The target, an ArsR family transcriptional regulator from a Candidatus Acetothermia bacterium: MKDWSEAFSALGNPERLRLFLLLVHQDEAGGLCVCELVEALGIPQYRVSKHLGALRRAGLITNVRTGRWAYYSVACSQPAKDLSTFLREALPASKVAAELEQLRESLSLRVNGHCVSEKRRGRGEDA

The starting nanobody: QVQLVESGGGLVQAGGSLRLSCTASGRISSIFLMAWFRQAPGKEREFLATVLLSDDHTYYMDSVKGRFTISRDKGKNTVYLQMDSLKPEDTAVYYCTAFQGKRRRKLYWGQGTQVTVSS

Backbone model:
């Protein structure tokens, strides 16, 4: 079962698992952008992007581009849905509660439904 | 519908080994994975390892890779967690889980077995 092998292999990294759990537990139907994930996880953008790449290659997540924004969410395939349900039930939202709280704040700052760059909010940090 | 019973926990000195067992009963034919988790006092539940029942392929979190081994006796309803080179920080309640996927998407838990590693 190649898809499950690649999926579990990608989730062996604890930081990457936390990123995936954030996507599993968040309620935003359109997905999350890189800057929101950077803010929630508190790690450099290049590391978030590396984790997103690994998760996408494993078939666990997908992205949709809208203009300059890319939004990431759990993939719709049956293996991804089953794995996300398993992890959602086994590792409840409390495991990423601080990250989800920060994410809620970041989402509240979206303008016209789109994420706001860190520079526009006076943070200006690209990691 | 699915009952899981863990056994094999106990007190062991640092550097020692312990083998946990988990026996499943009930409607087990629909289970497609079994996994081990643990929860130390004051800490969040931690995923450790899983085995896919279709082909016995195993997967480990990096934190336990090389020290812990999950296995299944083919044709049995039992999975094992062999824990080697135990450390005091491995002290926790260890839980077996079984997951029915697809339409049911139901997760079952054992009651847990205590593992205590003394220094």
């Amino acid at each position: 079962m190649k898809d499950w092998s690649e999926a579990f292999s990608a989730l062996g990294n604890p930081e990457r698992l936390r990123l995936f759990l954030l996507l599993v537990h968040q309620d935003e139907a359109g997905g999350l952008c890189v800057c929101e994930l950077v803010e929630a996880l508190g790690i450099p953008q290049y590391r978030v992007s590396k984790h997103l790449g690994a998760l996408r290659r494993a078939g666990l997540i997908t992205n949709v581009r809208t203009g300059r924004w890319a939004y990431y969410s759990v993939a719709c395939s049956q293996p991804a849905k089953d794995l996300s349900t398993f992890l959602r039930e086994a590792l409840p939202a409390s495991k990423v509660a601080a990250e989800l709280e920060q994410l809620r704040e970041s989402l509240s700052l979206r303008v016209n439904g789109h994420c706001v760059s860190e520079k526009r909010r006076g943070r200006g940090e690209d990691a | 519908q699915v009952q899981l019973v863990e056994s094999g926990g106990g007190l062991v000195q640092a550097g020692g080994s312990l083998r946990l067992s988990c026996t499943a009963s009930g409607r087990i034919s629909s289970i497609f994975l079994m996994a081990w988790f643990r929860q130390a006092p004051g800490k969040e539940r931690e995923f450790l390892a899983t085995v896919l029942l279709s082909d016995d392929h195993t997967y480990y979190m990096d934190s336990v890779k090389g020290r812990f081994t999950i296995s299944r006796d083919k044709g049995k309803n039992t999975v094992y967690l062999q824990m080697d080179s135990l450390k005091p920080e491995d002290t926790a309640v260890y839980y077996c889980t079984a997951f029915q996927g697809k339409r049911r998407r139901k997760l079952y838990w054992g009651q847990g077995t205590q593992v205590t590693v003394s220094s």

The site was largely helical, with target W4, F8 and F86 offering aromatic surface and target D82 and E89 adding negative charge. The nanobody covered it with all three CDRs and several framework residues. Numbering runs sequentially along each chain, without an antibody scheme. Every structure here was predicted, and every outcome was inferred from those predictions, not measured. Each trial began from the best design so far, the parent, which was replaced only by a variant that scored above it.

The first trial was F99V, in CDR3, where the phenylalanine lay against target D82, T85 and F86. The variant scored far below the parent. It could not be placed on the target with confidence, which suggested that valine was too small to replace an important ring.

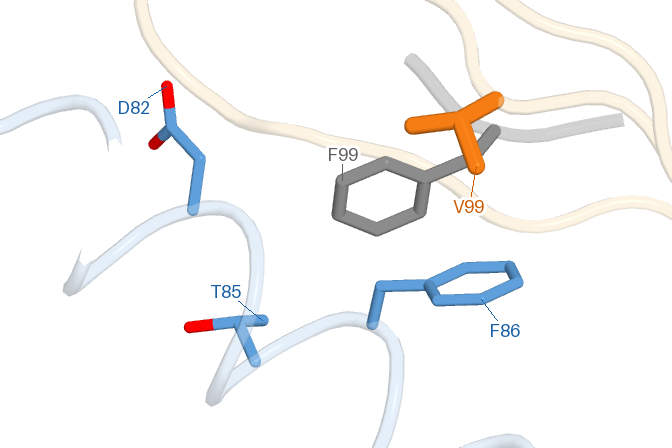
F99V, with the old side chain in gray, the new one in orange, and target D82, T85 and F86 in blue. In every panel, a dashed line is a polar contact in that particular model; the text counts only contacts that most of the models share.

Trial 2 combined T50I and Y59F in CDR2 with R105F in CDR3. T50 touched target F8, and Y59 rested on target S5 and F8, hydrogen bonding to the S5 backbone. R105 formed a salt bridge with target D82 and touched T85. The modelled interface deteriorated. I50 added target F86, but both polar links vanished, leaving F105 simply lying against D82, and binder F47, F99 and K102 also lost contacts. Depriving the aspartate of its charged partner may have mattered, though no mutation was isolated.

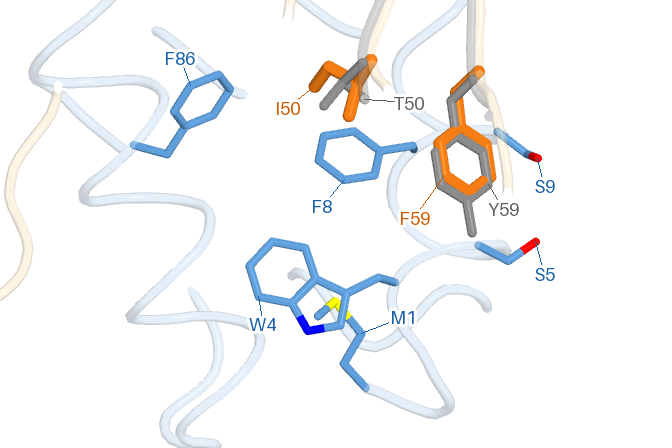
Y59F and T50I, with target M1, W4, S5, F8, S9 and F86.

Next came D55N, at a CDR2 position that only grazed target M1. It scored about level with the parent. N55 brushed target S5, so the charge probably mattered little at this edge. Binder Y59 lost its hydrogen bond without evident cost.

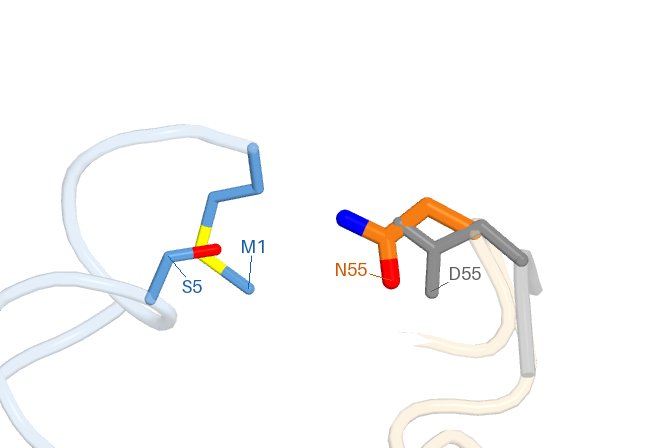
D55N, with target M1 and S5.

Trial 4, Y59E, replaced the CDR2 tyrosine that lay across target S5 and F8. By the model, this variant was less likely to bind. E59 still reached F8 but lost S5 entirely, and binder D62 no longer nestled against target G12. A flexible acid was probably a poor substitute for a flat ring beside F8.

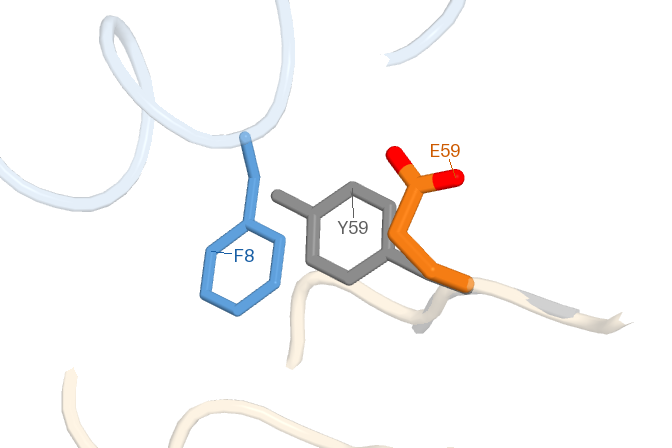
Y59E beside target F8, with the old binder laid onto the new pose.

In trial 5, K102R changed a CDR3 residue whose backbone hydrogen bonded to target D82. The mutation was expected to make little difference. Arginine kept that bond, as one would anticipate for a main-chain contact.

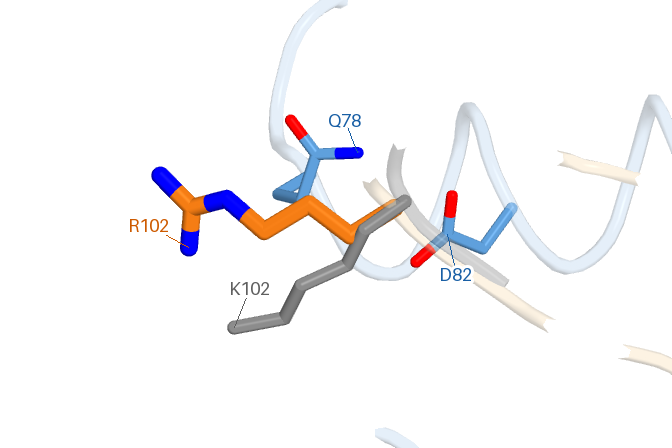
K102R, with target Q78 and D82.

Trial 6 brought together S54A in CDR2 with F99G and G101P in CDR3. S54 and G101 only skimmed target M1 and D82, respectively, while F99 covered target D82, T85 and F86. The model made this variant far less likely to bind and found no reliable placement for it. Losing the ring could have sufficed, given F99V, although the proline may also have distorted the loop.

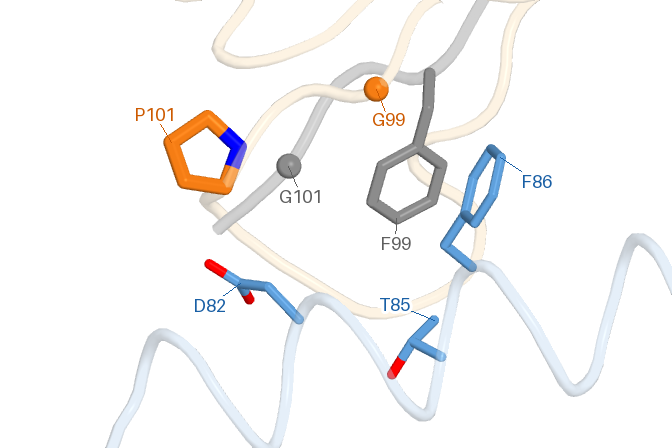
F99G and G101P, with target D82, T85 and F86.

Trial 7 was L107N, at a CDR3 leucine touching target F86, E89 and A90. The modelled interface held roughly steady. N107 gave up A90 but hydrogen bonded to E89 and the F86 backbone. Elsewhere in the binder, E44 and R45 gained hydrogen bonds while Y59 and K102 lost theirs, so gains and losses may have cancelled.

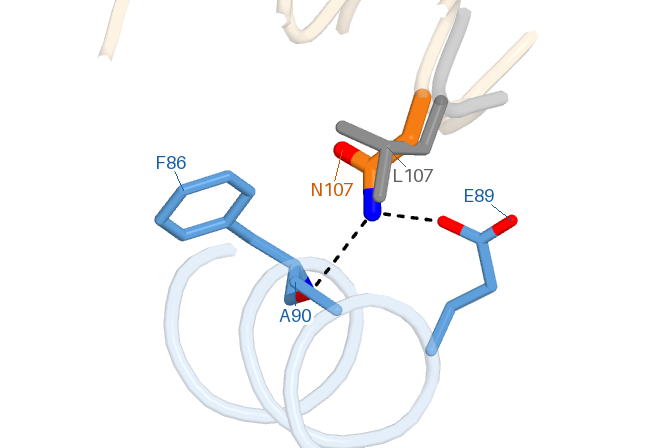
L107N, with target F86, E89 and A90.

In trial 8, G101T gave a side chain to the CDR3 glycine at the fringe of target D82. It scored above the parent and was carried forward. T101 settled against D82, although the backbone bond from binder K102 disappeared. Threonine may have filled a small gap or steadied the loop.

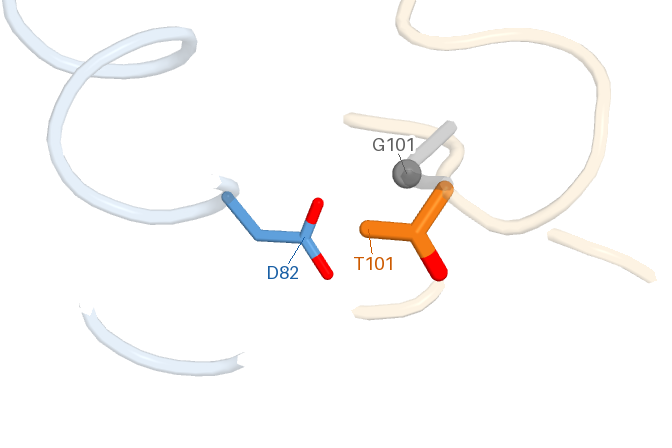
G101T, with target D82.

Trial 9 made L33V in CDR1, where the new parent's leucine touched target F86. This was expected to hurt. V33 contacted both target F8 and F86, so the contacts alone did not explain the result; the shorter side chain may have filled the space less well.

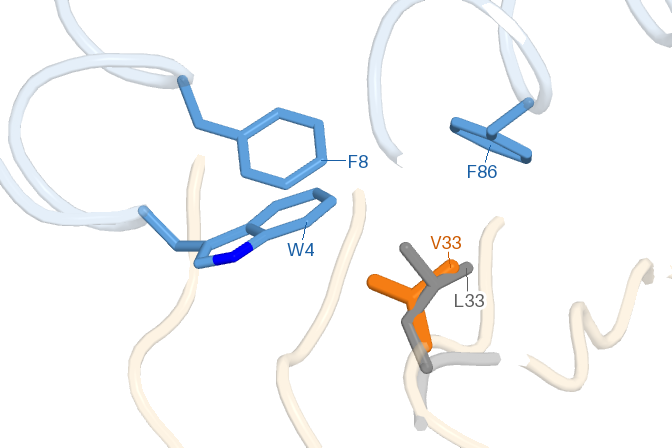
L33V, with target W4, F8 and F86.

F99Y, in trial 10, added a hydroxyl to the CDR3 ring lying on target D82, T85 and F86. The variant scored below the parent. Y99 hydrogen bonded to the D82 backbone and stayed on F86, but lost its packing against D82 and T85. Accommodating the hydroxyl probably shifted the ring from its best seat.

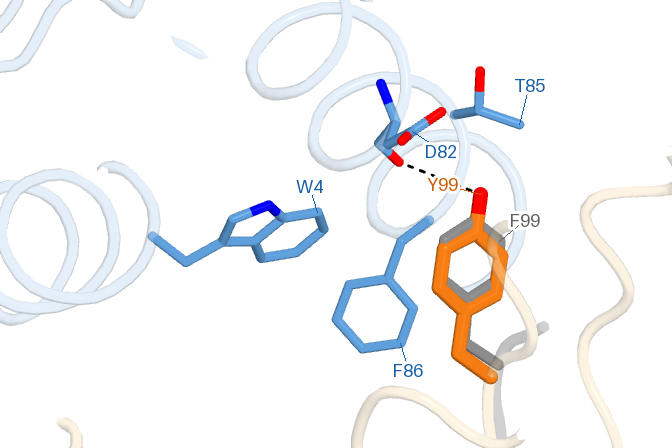
F99Y, with target W4, D82, T85 and F86.

Trial 11 was F32L, at a CDR1 ring leaning on target W4. By the model, binding was about as likely as before. Leucine maintained the contact, which apparently did not require an aromatic partner.

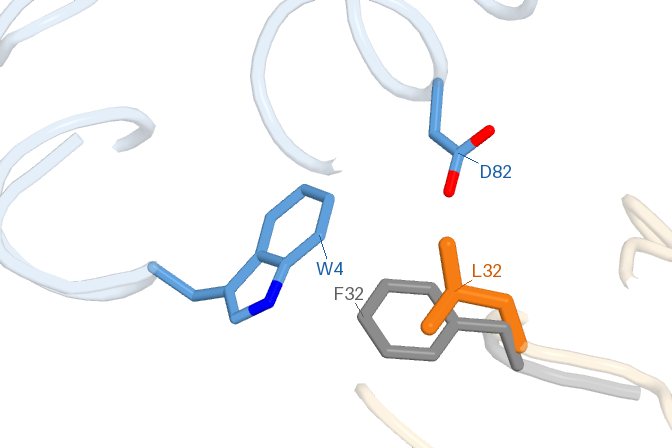
F32L, with target W4 and D82.

In trial 12, L52W replaced the CDR2 leucine that also met target W4. The modelled interface deteriorated sharply, and no trustworthy arrangement of the complex emerged. The indole was plausibly too bulky for the space beside W4.

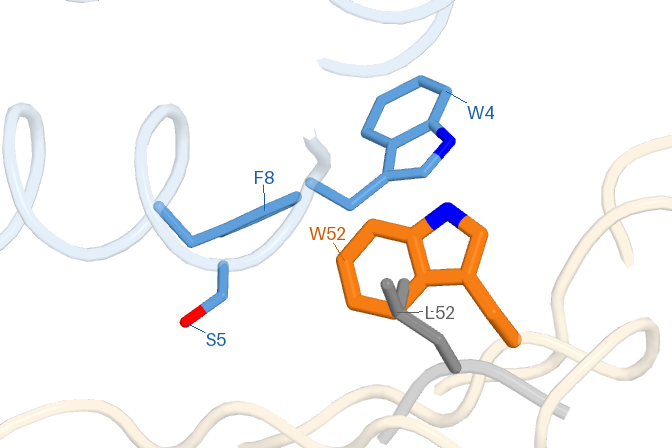
L52W, with target W4, S5 and F8.

Trial 13 joined F32L, F99V and R105L. The parent had F32 on target W4, F99 on target D82, T85 and F86, and R105 paired with the D82 carboxylate. Together the mutations were expected to hurt badly. L32 kept W4, but V99 reached only F86, and L105 touched W4 and D82 with no salt bridge. Binder T101 also came away from D82. The single mutations pointed to F99V more than F32L, leaving the share of R105L unknown.

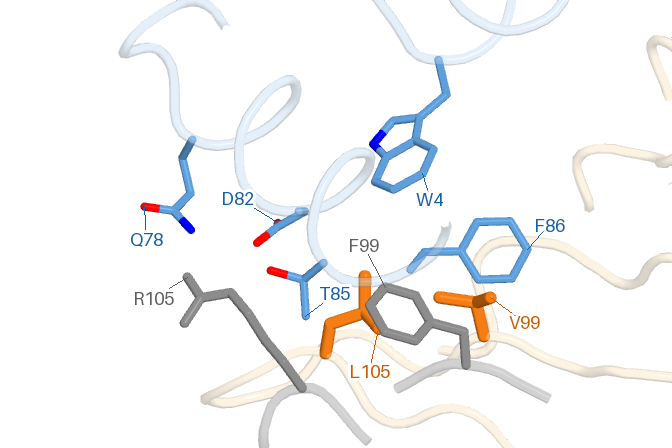
R105L and F99V, with target W4, Q78, D82, T85 and F86.

Trial 14, L33F, put a ring in place of the CDR1 leucine on target F86. The modelled interface improved, and this variant became the parent. F33 reached target W4, F8, L83 and F86, while binder T101 traded packing for a hydrogen bond to target D82 and binder L52 lost W4. With valine below leucine and phenylalanine above it, the likely explanation was a hydrophobic hollow with room for a larger side chain.

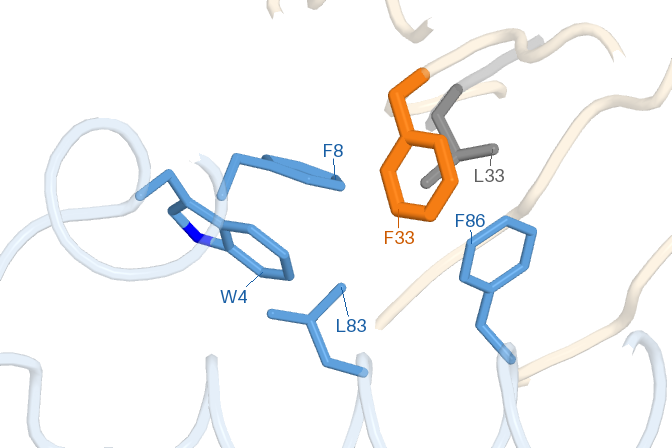
L33F, with target W4, F8, L83 and F86.

Trial 15 changed one residue in each CDR, with F32A, H57G and L107V. F32 touched target W4, H57 had no persistent partner, and L107 lay on target F86, E89 and A90. The variant was more likely to bind, by the model, and all three mutations were kept. A32 still met W4, G57 stayed free, and V107 retained F86 and E89. Binder L52 regained target W4 and added S5, and binder Y59 reached target S9, although T101 lost its hydrogen bond and R105 some packing. Smaller side chains may have let CDR2 settle closer, but no single mutation could be credited.

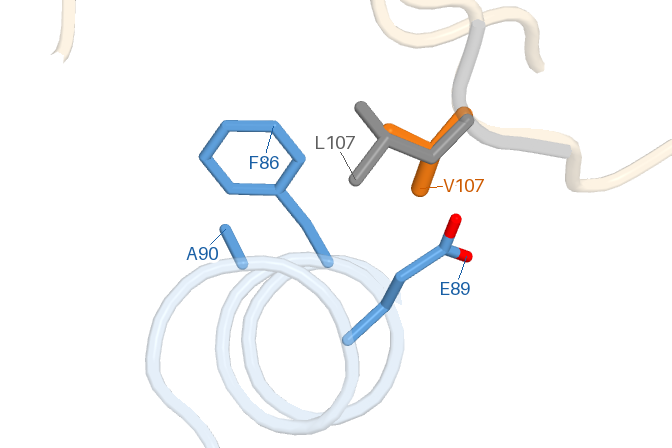
L107V, with target F86, E89 and A90.

That variant was the best overall. Carrying F32A, L33F, H57G, G101T and L107V, it scored far above the start and had a confidently predicted interface.

Its sequence: QVQLVESGGGLVQAGGSLRLSCTASGRISSIAFMAWFRQAPGKEREFLATVLLSDDGTYYMDSVKGRFTISRDKGKNTVYLQMDSLKPEDTAVYYCTAFQTKRRRKVYWGQGTQVTVSS

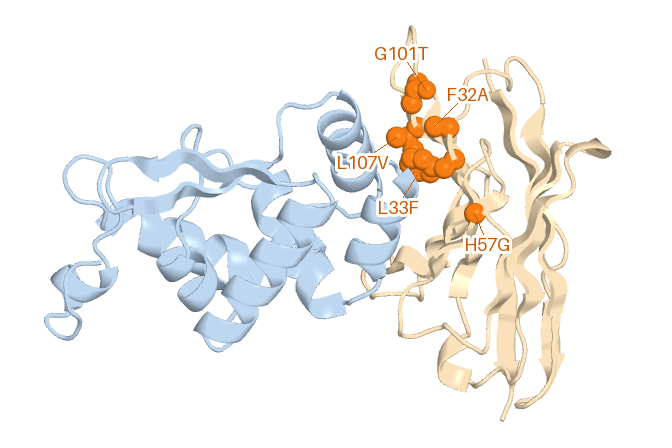
The final complex, with the target in pale blue, the binder in pale orange and the side chains that differ from the start as orange spheres.

Against this target, the predictions favored two binder phenylalanines, one at 33 to span target W4, F8 and F86, and one at 99 to cover target D82 and F86. Around them they preferred leucine to tryptophan at 52, tyrosine to glutamate at 59, and threonine to glycine at 101. Arginine at 105 seemed worth keeping opposite target D82, though it was only replaced alongside other mutations. Binder positions 32, 57 and 107 accepted smaller residues, and 55 and 102 tolerated conservative swaps. The framework, never varied, supplied nonpolar contacts through F37, F47, M61 and W109, and hydrogen bonds to the target backbone through R45 and D62.

The predictions argued against shrinking binder residue 33 or 99, putting a bulky ring at 52 or an acid at 59, and giving up close packing at 99 for a hydrogen bond.